The target is an E2 ubiquitin-conjugating enzyme from Pycnococcus provasolii, one of a family that carries ubiquitin on its way to other proteins. The site is the face of a helix near its N-terminus, together with the neighbouring loops. The binder is a 73-residue helical minibinder.

Target sequence: MSENITPSTLQKLLKEQKDLMNSPAEGIALEMNEDDVCVCHAIITGPAGTPYVGGSFKIRIVFGAEYPAVPPKGFFTTRIFHPNIAKTGDICVNTLKRDWKPDMGLRHILMVIRCLLIEPFPESALNDEAGKLLMEDYEAYASHARMMTSIHAMKKSNGADSAEENNDDDANGENNNNTGAAPEKMKKAKTDKKLEKKRSLKRL

Starting binder: MSKKEEKEFMLYVVRQFFRVLESNGNFSEEEKDELLDAFRDQFKDFKRDFPDDPDHERIVALFERFFERIIKR

Modelled complex:
């Protein structure tokens, strides 16, 4: 990615990061990426009045070689139940496709993503289950979204880790702990309880 | 941003320019000139905004090393 960046694009990305740090947008925090300026990390706080409230959602935005003529790709790396966000984290919104404008900038890109949490577009859902539920039974949609938020987006050290996975699966999870790390003693206890619940669900 | 955060961001910018220069060894002469102009602007901003910074000489040396790498390439 950065191997194809031009000086002009590099300067533009860095200026956009500086502008966001100087004029923060509500509910949006930039995290600097020392490894590749073409991959931007941010945290969006779940907006009040949505089922995402109280959550912290990590976003990854990938700028290609033709930015800003071509829009970047956005991903939620924190799991979320939302019509326009795929289970893999891909974000689909017209502003970053058909309605893209080259002068939009990083701040606006992140604001559009935050607004998507406030006003989903269920008619063109990437997550069909979430889109269908939003249209047919708002309370069921909101309950599921709140549950996913509490499981995946409210941990203080929710690094998205790596994990990224969904394991749907149930597969066997790895047990939680790698062992070891002292700083997580409290979490370890909670995790043991959750692990037992997960095993129970897997038997179904 | 605080003054400390501004300085840290400026150093982040210099590191990103170094990384790109190391990764993209085939800049055209026009691209080298553009990068050189960007660094002159950063250096001018550093001198204007951080005239009494305790790390002033070390940071100036960072800018000078980057100028040398651009010219050499």
């Amino acid at each position: 990615m950065s191997e194809n960046i031009t000086p002009s694009t590099l300067q533009k990305l860095l200026k956009e990061q500086k502008d966001l740090m100087n004029s923060p947008a509500e509910g949006i925090a930039l995290e600097m990426n020392e490894d590749d300026v073409c991959v931007c990390h941010a945290i969006i706080t779940g907006p009040a009045g949505t089922p995402y409230v109280g959550g912290s959602f990590k976003i990854r935005i990938v700028f290609g070689a033709e930015y800003p003529a071509v829009p970047p790709k956005g991903f939620f790396t924190t799991r979320i139940f939302h019509p326009n966000i795929a289970k893999t984290g891909d974000i689909c919104v017209n502003t970053l496709k058909r309605d893209w404008k080259p002068d939009m900038g990083l701040r606006h890109i992140l604001m559009v993503i935050r607004c998507l949490l406030i006003e989903p577009f269920p008619e063109s859902a990437l997550n069909d289950e979430a889109g269908k539920l939003l249209m047919e039974d708002y309370e069921a949609y909101a309950s599921h979204a709140r549950m996913m938020t509490s499981i995946h987006a409210m941990k203080k050290s929710n690094g998205a880790d790596s994990a990224e996975e969904n394991n749907d699966d149930d597969a066997n999870g790895e047990n939680n702990n790698n062992t070891g790390a002292a700083p997580e003693k409290m979490k370890k206890a909670k995790t043991d309880k959750k692990l037992e619940k997960k095993r129970s669900l897997k038997r179904l | 941003m605080s003054k400390k955060e501004e300085k840290e961001f400026m150093l982040y910018v210099v590191r990103q320019f170094f990384r790109v220069l190391e990764s993209n060894g085939n800049f055209s002469e026009e691209e080298k000139d553009e990068l050189l102009d960007a660094f002159r602007d950063q250096f001018k901003d550093f001198k204007r905004d951080f005239p009494d910074d305790p790390d002033h000489e070390r940071i100036v040396a960072l800018f000078e090393r980057f100028f040398e790498r651009i010219i050499k390439r």

At the start, the binder's first helix lies along target Leu10, Leu14 and Met21 and reaches the loop holding target Met32 and Glu34. Its second helix covers target Pro7, Ser8 and Gln11. Each mutant is built on the running best, initially this design. All structures and changes in binding are computed predictions, unconfirmed by measurement.

## Mutant 1

Problem: Do F9K and Y12F hurt predicted binding?

Solution: Yes, badly. In the first helix, binder Phe9 rests against target Gln17, Lys18, Met21 and Met32, while binder Tyr12 hydrogen-bonds to the backbone of target Asn33. The mutant cannot be placed reliably. A charge beside the methionines, the missing hydroxyl, or both may be responsible.

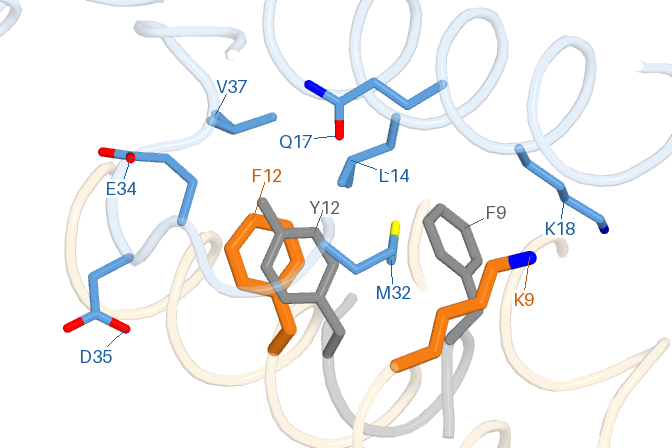
F9K and Y12F near target Leu14, Lys18 and Met32, with old side chains gray, new ones orange and target residues blue. The close-ups each come from a single predicted structure, whose polar contacts are dashed; the text goes by what most predictions agree on, which may be fewer bonds.

## Mutant 2

Problem: Rank R19Y with E31F against the running best: which is predicted to bind more strongly?

Solution: The running best, by far. Binder Arg19 hydrogen-bonds to the backbone of target Glu34, whereas tyrosine only lies against target Asp35 and Asp36. Binder position 31 touches target Pro7 either way. The pose shifts, and binder Tyr12 loses its hydrogen bond. Removing a positive charge beside this acidic loop may contribute.

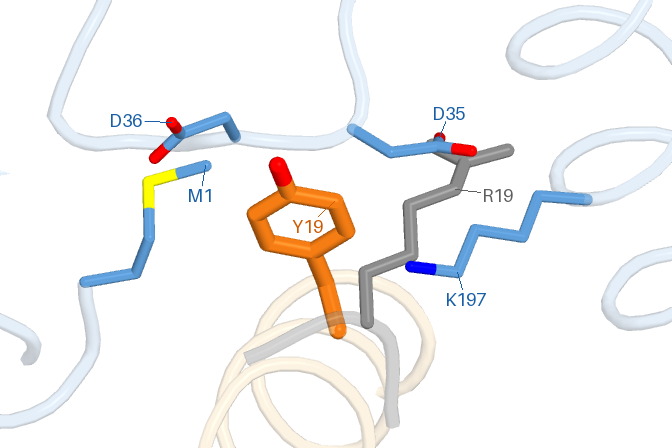
R19Y near target Asp35 and Asp36, with the old binder laid onto the new pose.

## Mutant 3

Problem: Is the mutant with F9W and R15M worth pursuing?

Solution: No, it is predicted to bind far worse. Binder Trp9 keeps phenylalanine's partners and adds target Leu14. Binder Arg15, however, trades a salt bridge with target Glu34 for a methionine contact with target Lys197. The lost charge pair or the bulkier ring could explain the decline.

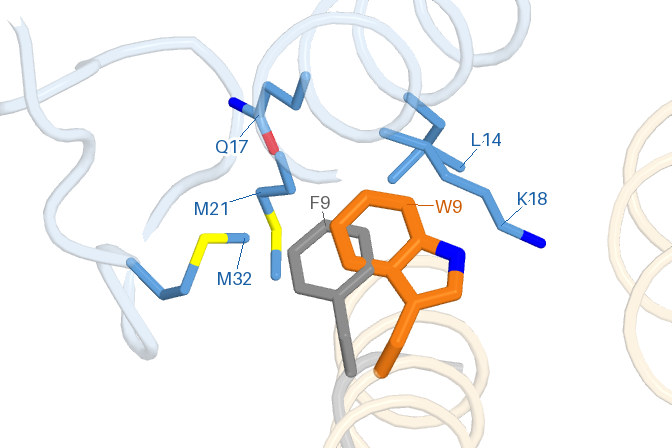
F9W among target Leu14, Met21 and Met32, with the old binder overlaid on the new pose.

## Mutant 4

Problem: Do F17Y and L35V hurt modelled binding?

Solution: Yes, they do. Binder Phe17 contacts target Leu10, Gln11 and Leu14, and tyrosine exchanges Gln11 for Pro7. In the second helix, shortening binder Leu35 to valine removes its contact with target Pro7. A polar hydroxyl and a shorter side chain may both suit this largely nonpolar patch poorly.

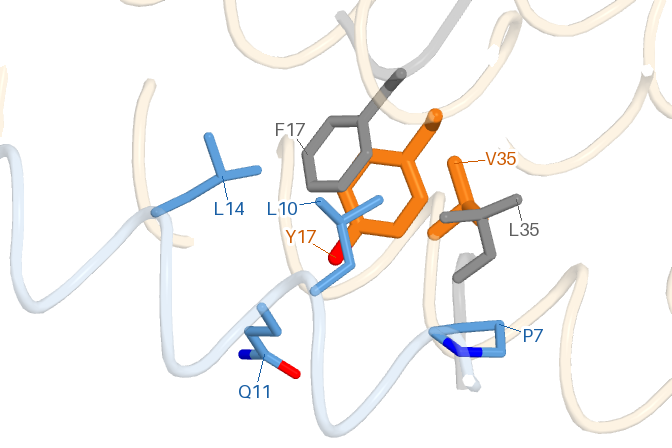
F17Y and L35V near target Pro7, Leu10, Gln11 and Leu14, overlaid in the new pose.

## Mutant 5

Problem: Which should bind more strongly, the running best or the mutant with S2N and E34I?

Solution: The mutant is predicted to be stronger and becomes the running best. Binder position 2 has no stable target contact before or after. Binder Ile34 gives up glutamate's hydrogen bond to the backbone of target Ser8, but still covers target Pro7 and Ser8 and adds Gln11. A branched hydrocarbon plausibly fits better beside the proline ring. As the pose shifts, binder Gln16 also gains a hydrogen bond to the backbone of target Val37.

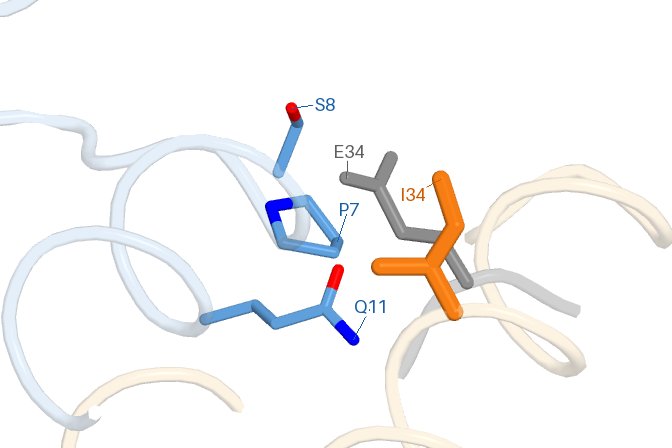
E34I beside target Pro7, Ser8 and Gln11, overlaid in the new pose.

## Mutant 6

Problem: Are F9Y and L36A worth keeping?

Solution: No, predicted binding is weaker. Binder Tyr9 gains a hydrogen bond to the backbone of target Leu14 but loses target Gln17, and binder Tyr12 loses its packing against both. The new bond may not repay that disturbance. Binder position 36 has no lasting target contact in either form, though alanine could alter the binder's own packing.

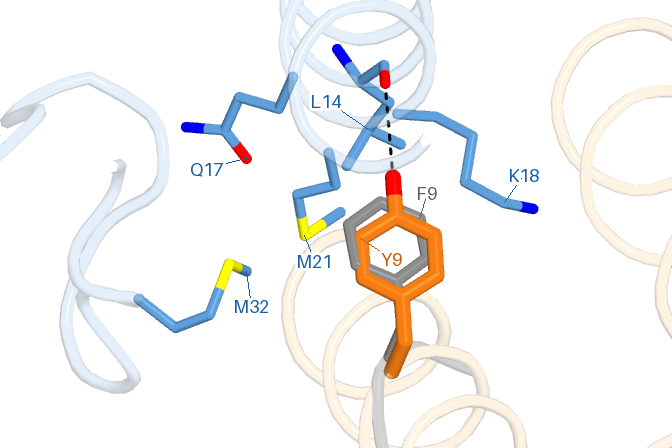
F9Y among target Leu14, Gln17, Lys18, Met21 and Met32.

## Mutant 7

Problem: Are F27V and D41N expected to hurt binding?

Solution: Yes, severely. Binder Phe27, in the loop between the first two helices, lies against target Pro7, and valine loses that contact. Binder Asp41 only grazes target Lys18, and asparagine has no steady partner. Aromatic rings pack well on proline, so the missing ring is a plausible cause, although the lost charge may also matter.

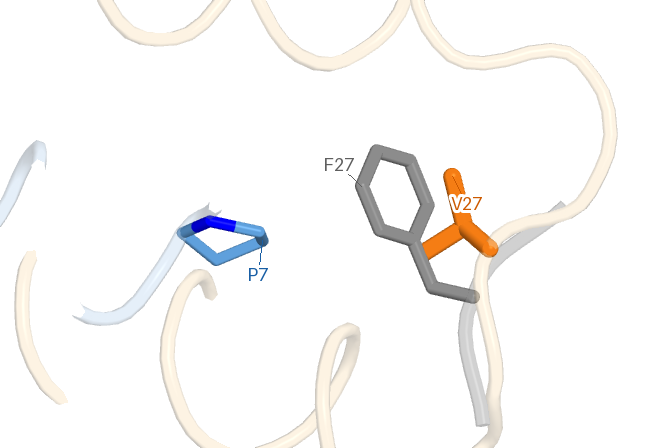
F27V beside target Pro7.

## Mutant 8

Problem: How does M1R with R19K rank against the running best?

Solution: The running best is predicted to bind more strongly. Binder Met1 touches target Met21, which arginine does not. Binder Arg19 bonds to the backbone of target Asp35 and forms a salt bridge with target Asp36, while lysine merely touches Asp35. Lysine keeps the charge, so arginine's reach and its several hydrogen-bond donors may be what this loop favors.

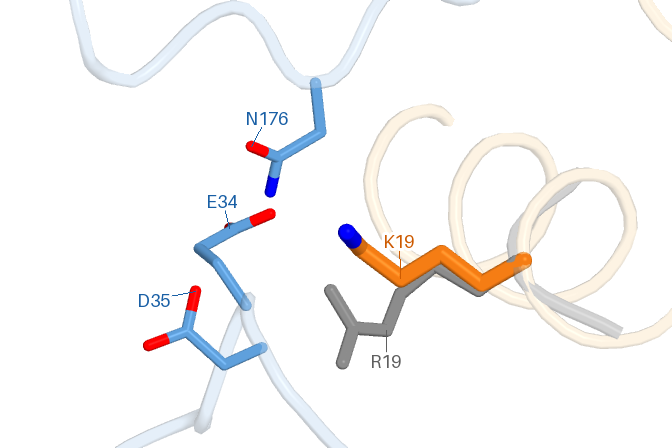
R19K near target Glu34 and Asp35, overlaid in the new pose.

## Mutant 9

Problem: Is the combination of I34V and F63R worth pursuing?

Solution: No, its computed binding is much weaker. Binder Val34 retains target Pro7 but loses isoleucine's contacts with target Ser8 and Gln11. Binder position 63, in the third helix, has no stable target contact either way, but replacing phenylalanine with a charged residue could unsettle the fold.

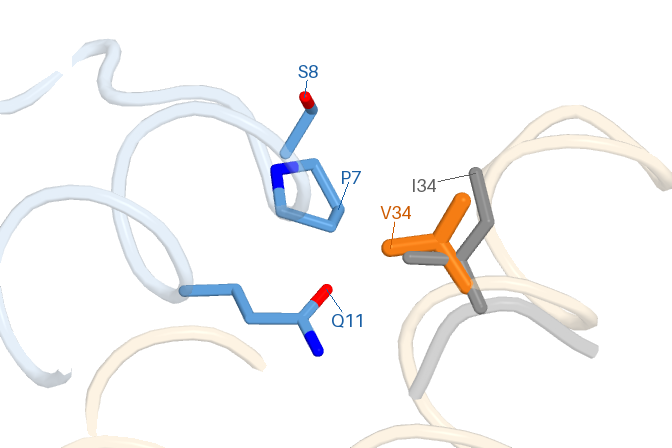
I34V beside target Pro7, Ser8 and Gln11, overlaid in the new pose.

## Mutant 10

Problem: Do Q16N and V20M hurt predicted binding?

Solution: No, they help, and this mutant becomes the running best. In the first helix, binder Val20 touches only target Leu10, while methionine also reaches target Met1, Ile5, Thr6 and Pro7. Binder Asn16 keeps glutamine's hydrogen bond to the backbone of target Val37, drops the one to target Asp35 and touches target Met1. The long, flexible methionine probably fills space along the target's N-terminal segment, though neither mutation is tested alone.

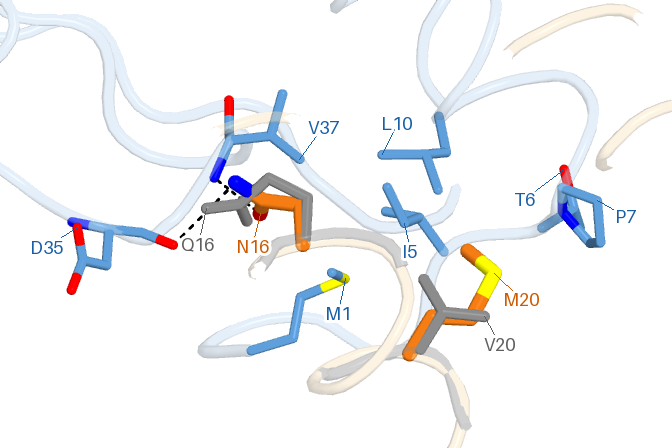
Q16N and V20M near target Met1, Ile5, Pro7, Leu10 and Val37, overlaid in the new pose.

## Mutant 11

Problem: Rank A38I with E57D against the running best: which is modelled to bind more strongly?

Solution: The running best, by a wide margin. Binder position 38 touches target Gln11 as either residue, and binder position 57 has no steady target contact. The pose shifts, and binder Met1, Phe9 and Asn16 each lose some packing. Isoleucine may be too bulky here, but the local contacts do not settle the cause.

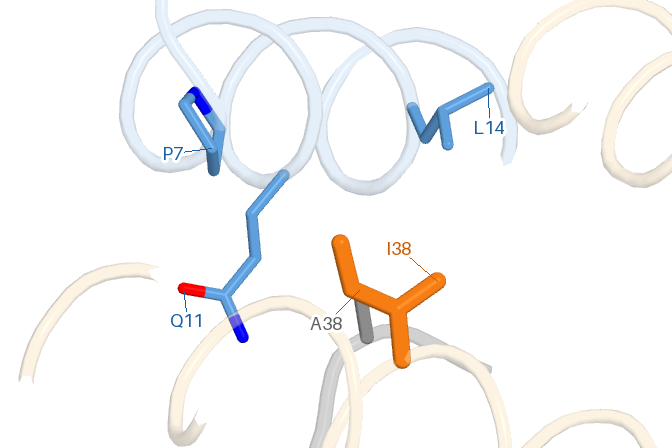
A38I near target Pro7, Gln11 and Leu14.

## Mutant 12

Problem: Are D53L and H56I worth carrying forward?

Solution: No, they are predicted to weaken binding greatly. Binder positions 53, in a loop, and 56, in the third helix, make no lasting target contact before or after. Both become hydrophobic and the pose shifts, but the contacts do not explain so large a loss.

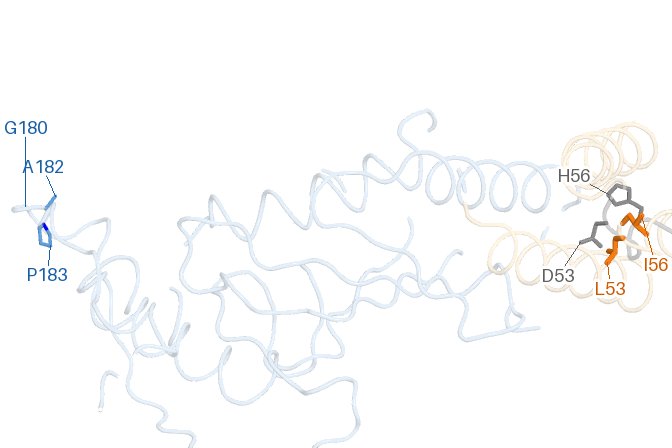
D53L and H56I with target Gly180, Ala182 and Pro183.

## Mutant 13

Problem: Do Y12I and I34Y hurt computed binding?

Solution: Yes, greatly. Binder Tyr12 now spans target Leu14, Gln17, Met32, Asp35 and Val37 and hydrogen-bonds to Gln17, while binder Ile34 covers target Pro7, Ser8 and Gln11. No dependable pose emerges for the mutant. Isoleucine probably cannot bridge helix and loop as tyrosine does, and a large ring at binder position 34 may crowd the interface.

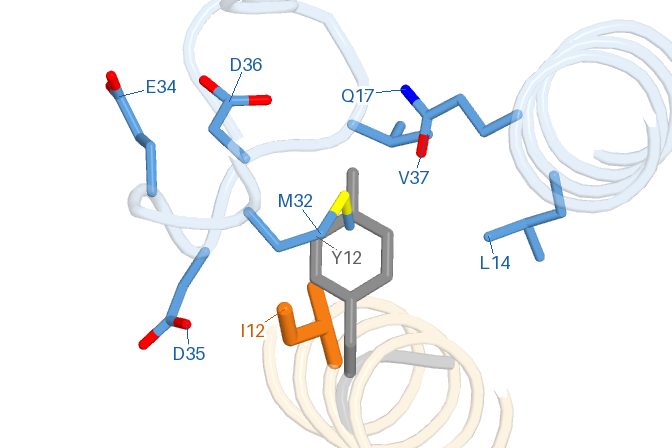
Y12I near target Leu14, Gln17, Met32 and Val37, with the mutant laid onto the earlier pose.

## Mutant 14

Problem: Which ranks higher, the running best or the mutant with F43L and P51V?

Solution: The running best is expected to bind far more strongly. Binder Phe43, in the second helix, only brushes target Ala182 and Leu204, and leucine loses even that. Binder loop position 51 has no steady target partner either way. These contacts explain little, so the ring and the rigid proline may instead support the binder's shape.

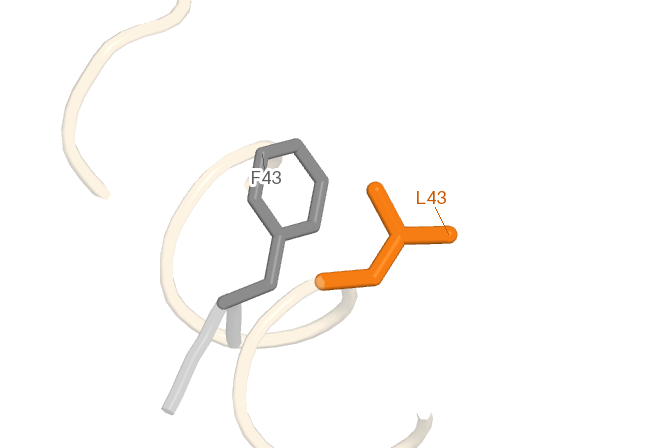
F43L overlaid in the new pose, with no target residue close enough to draw.

## Mutant 15

Problem: Is the mutant with F9W and Q42W worth pursuing?

Solution: No, predicted binding falls sharply. Binder Trp9 touches the same target residues as Phe9, but the binder adopts a different pose. In the second helix, binder Gln42 hydrogen-bonds to target Lys18, whereas tryptophan finds no stable contact. That lost bond or the added bulk at either position could be responsible.

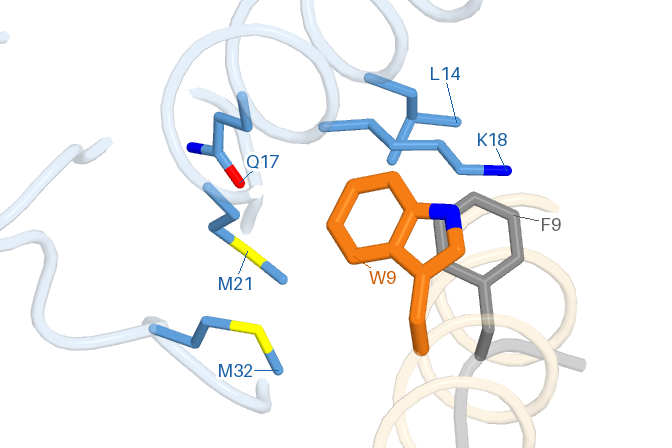
F9W among target Leu14, Gln17, Lys18, Met21 and Met32, overlaid in the new pose.

## Mutant 16

Problem: Are F9Q and R15L predicted to hurt binding?

Solution: Yes, by a large amount. Binder Phe9 sits among target Leu14, Met21 and Met32, and binder Arg15 now forms a salt bridge with target Asp35. The mutant's placement is too uncertain to assign contacts. It probably mismatches both surfaces, offering a polar amide to the nonpolar patch and a hydrocarbon to the acidic loop.

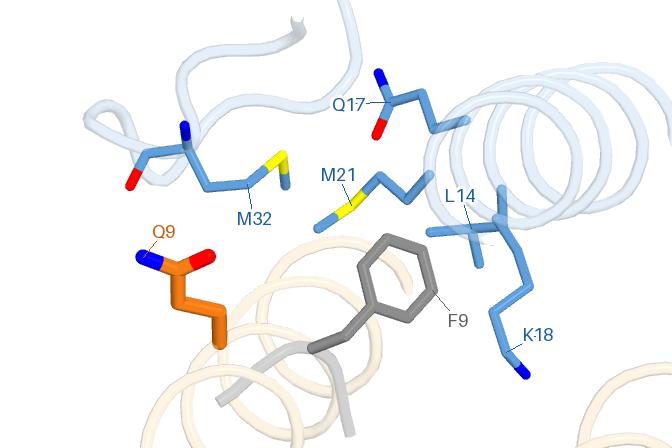
F9Q near target Leu14, Met21 and Met32, with the mutant laid onto the earlier pose.

## Mutant 17

Problem: How does R19Y with F67E rank against the running best?

Solution: The running best is predicted to be much stronger. Binder Tyr19 gains a hydrogen bond to the backbone of target Met1, but loses arginine's salt bridge with target Asp36 and its bond to the backbone of target Asp35. This again suggests that the loop prefers arginine. Binder position 67 has no steady target contact, though glutamate there could disturb the third helix's packing.

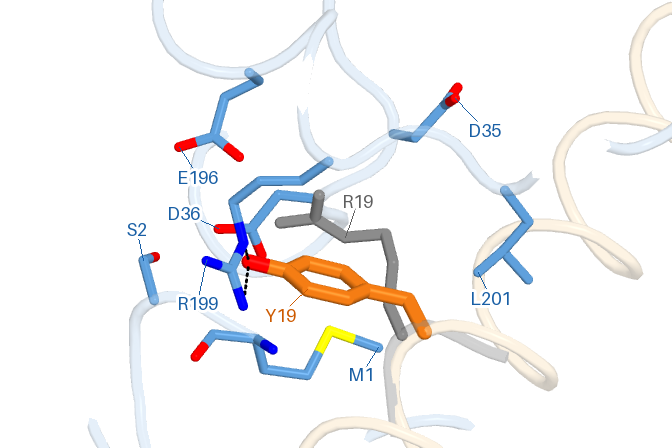
R19Y near target Met1, Asp35 and Asp36, overlaid in the new pose.

## What the predictions favor

The best design overall is mutant 10, which carries S2N, Q16N, V20M and E34I. It is predicted to bind far better than the start, and its interface is modelled with confidence.

Final binder: MNKKEEKEFMLYVVRNFFRMLESNGNFSEEEKDILLDAFRDQFKDFKRDFPDDPDHERIVALFERFFERIIKR

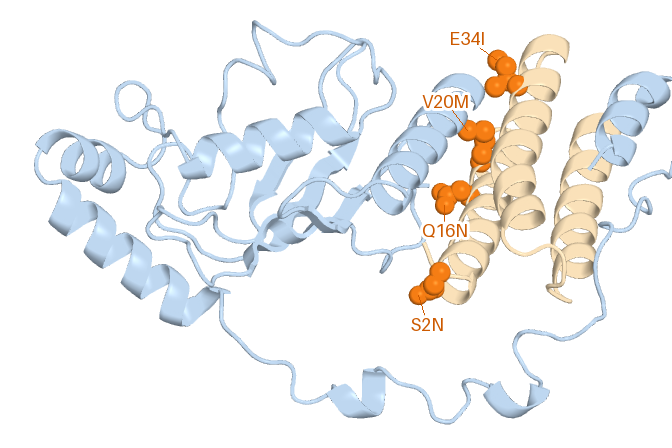
The whole final complex, with the target pale blue, the binder pale orange and the side chains changed by S2N, Q16N, V20M and E34I as orange spheres.

Because the mutations come in pairs, preferences at single positions are inferences. The binder's first helix carries most of the interface. There the predictions favor Phe9 against target Leu14, Met21 and Met32, and Tyr12 bridging the target's helix and loop. They favor arginines at binder positions 15 and 19, facing target Asp35 and Asp36, and an amide at binder position 16 that bonds to the backbone of target Val37.

Around target Pro7, the predictions favor nonpolar side chains of the right size: the binder's long Met20, aromatic Phe27, and branched Ile34 and Leu35. Binder Ala38 stays small against target Gln11, while binder Gln42 and Asp45 give target Lys18 polar partners.

The predictions argue against making binder position 9 charged, polar or larger, replacing the arginines at the acidic loop, or shortening the side chains around target Pro7. They also favor leaving the binder's third helix and the loop before it alone, since every mutant that alters them fares far worse, even though the altered positions have no steady contact with the target.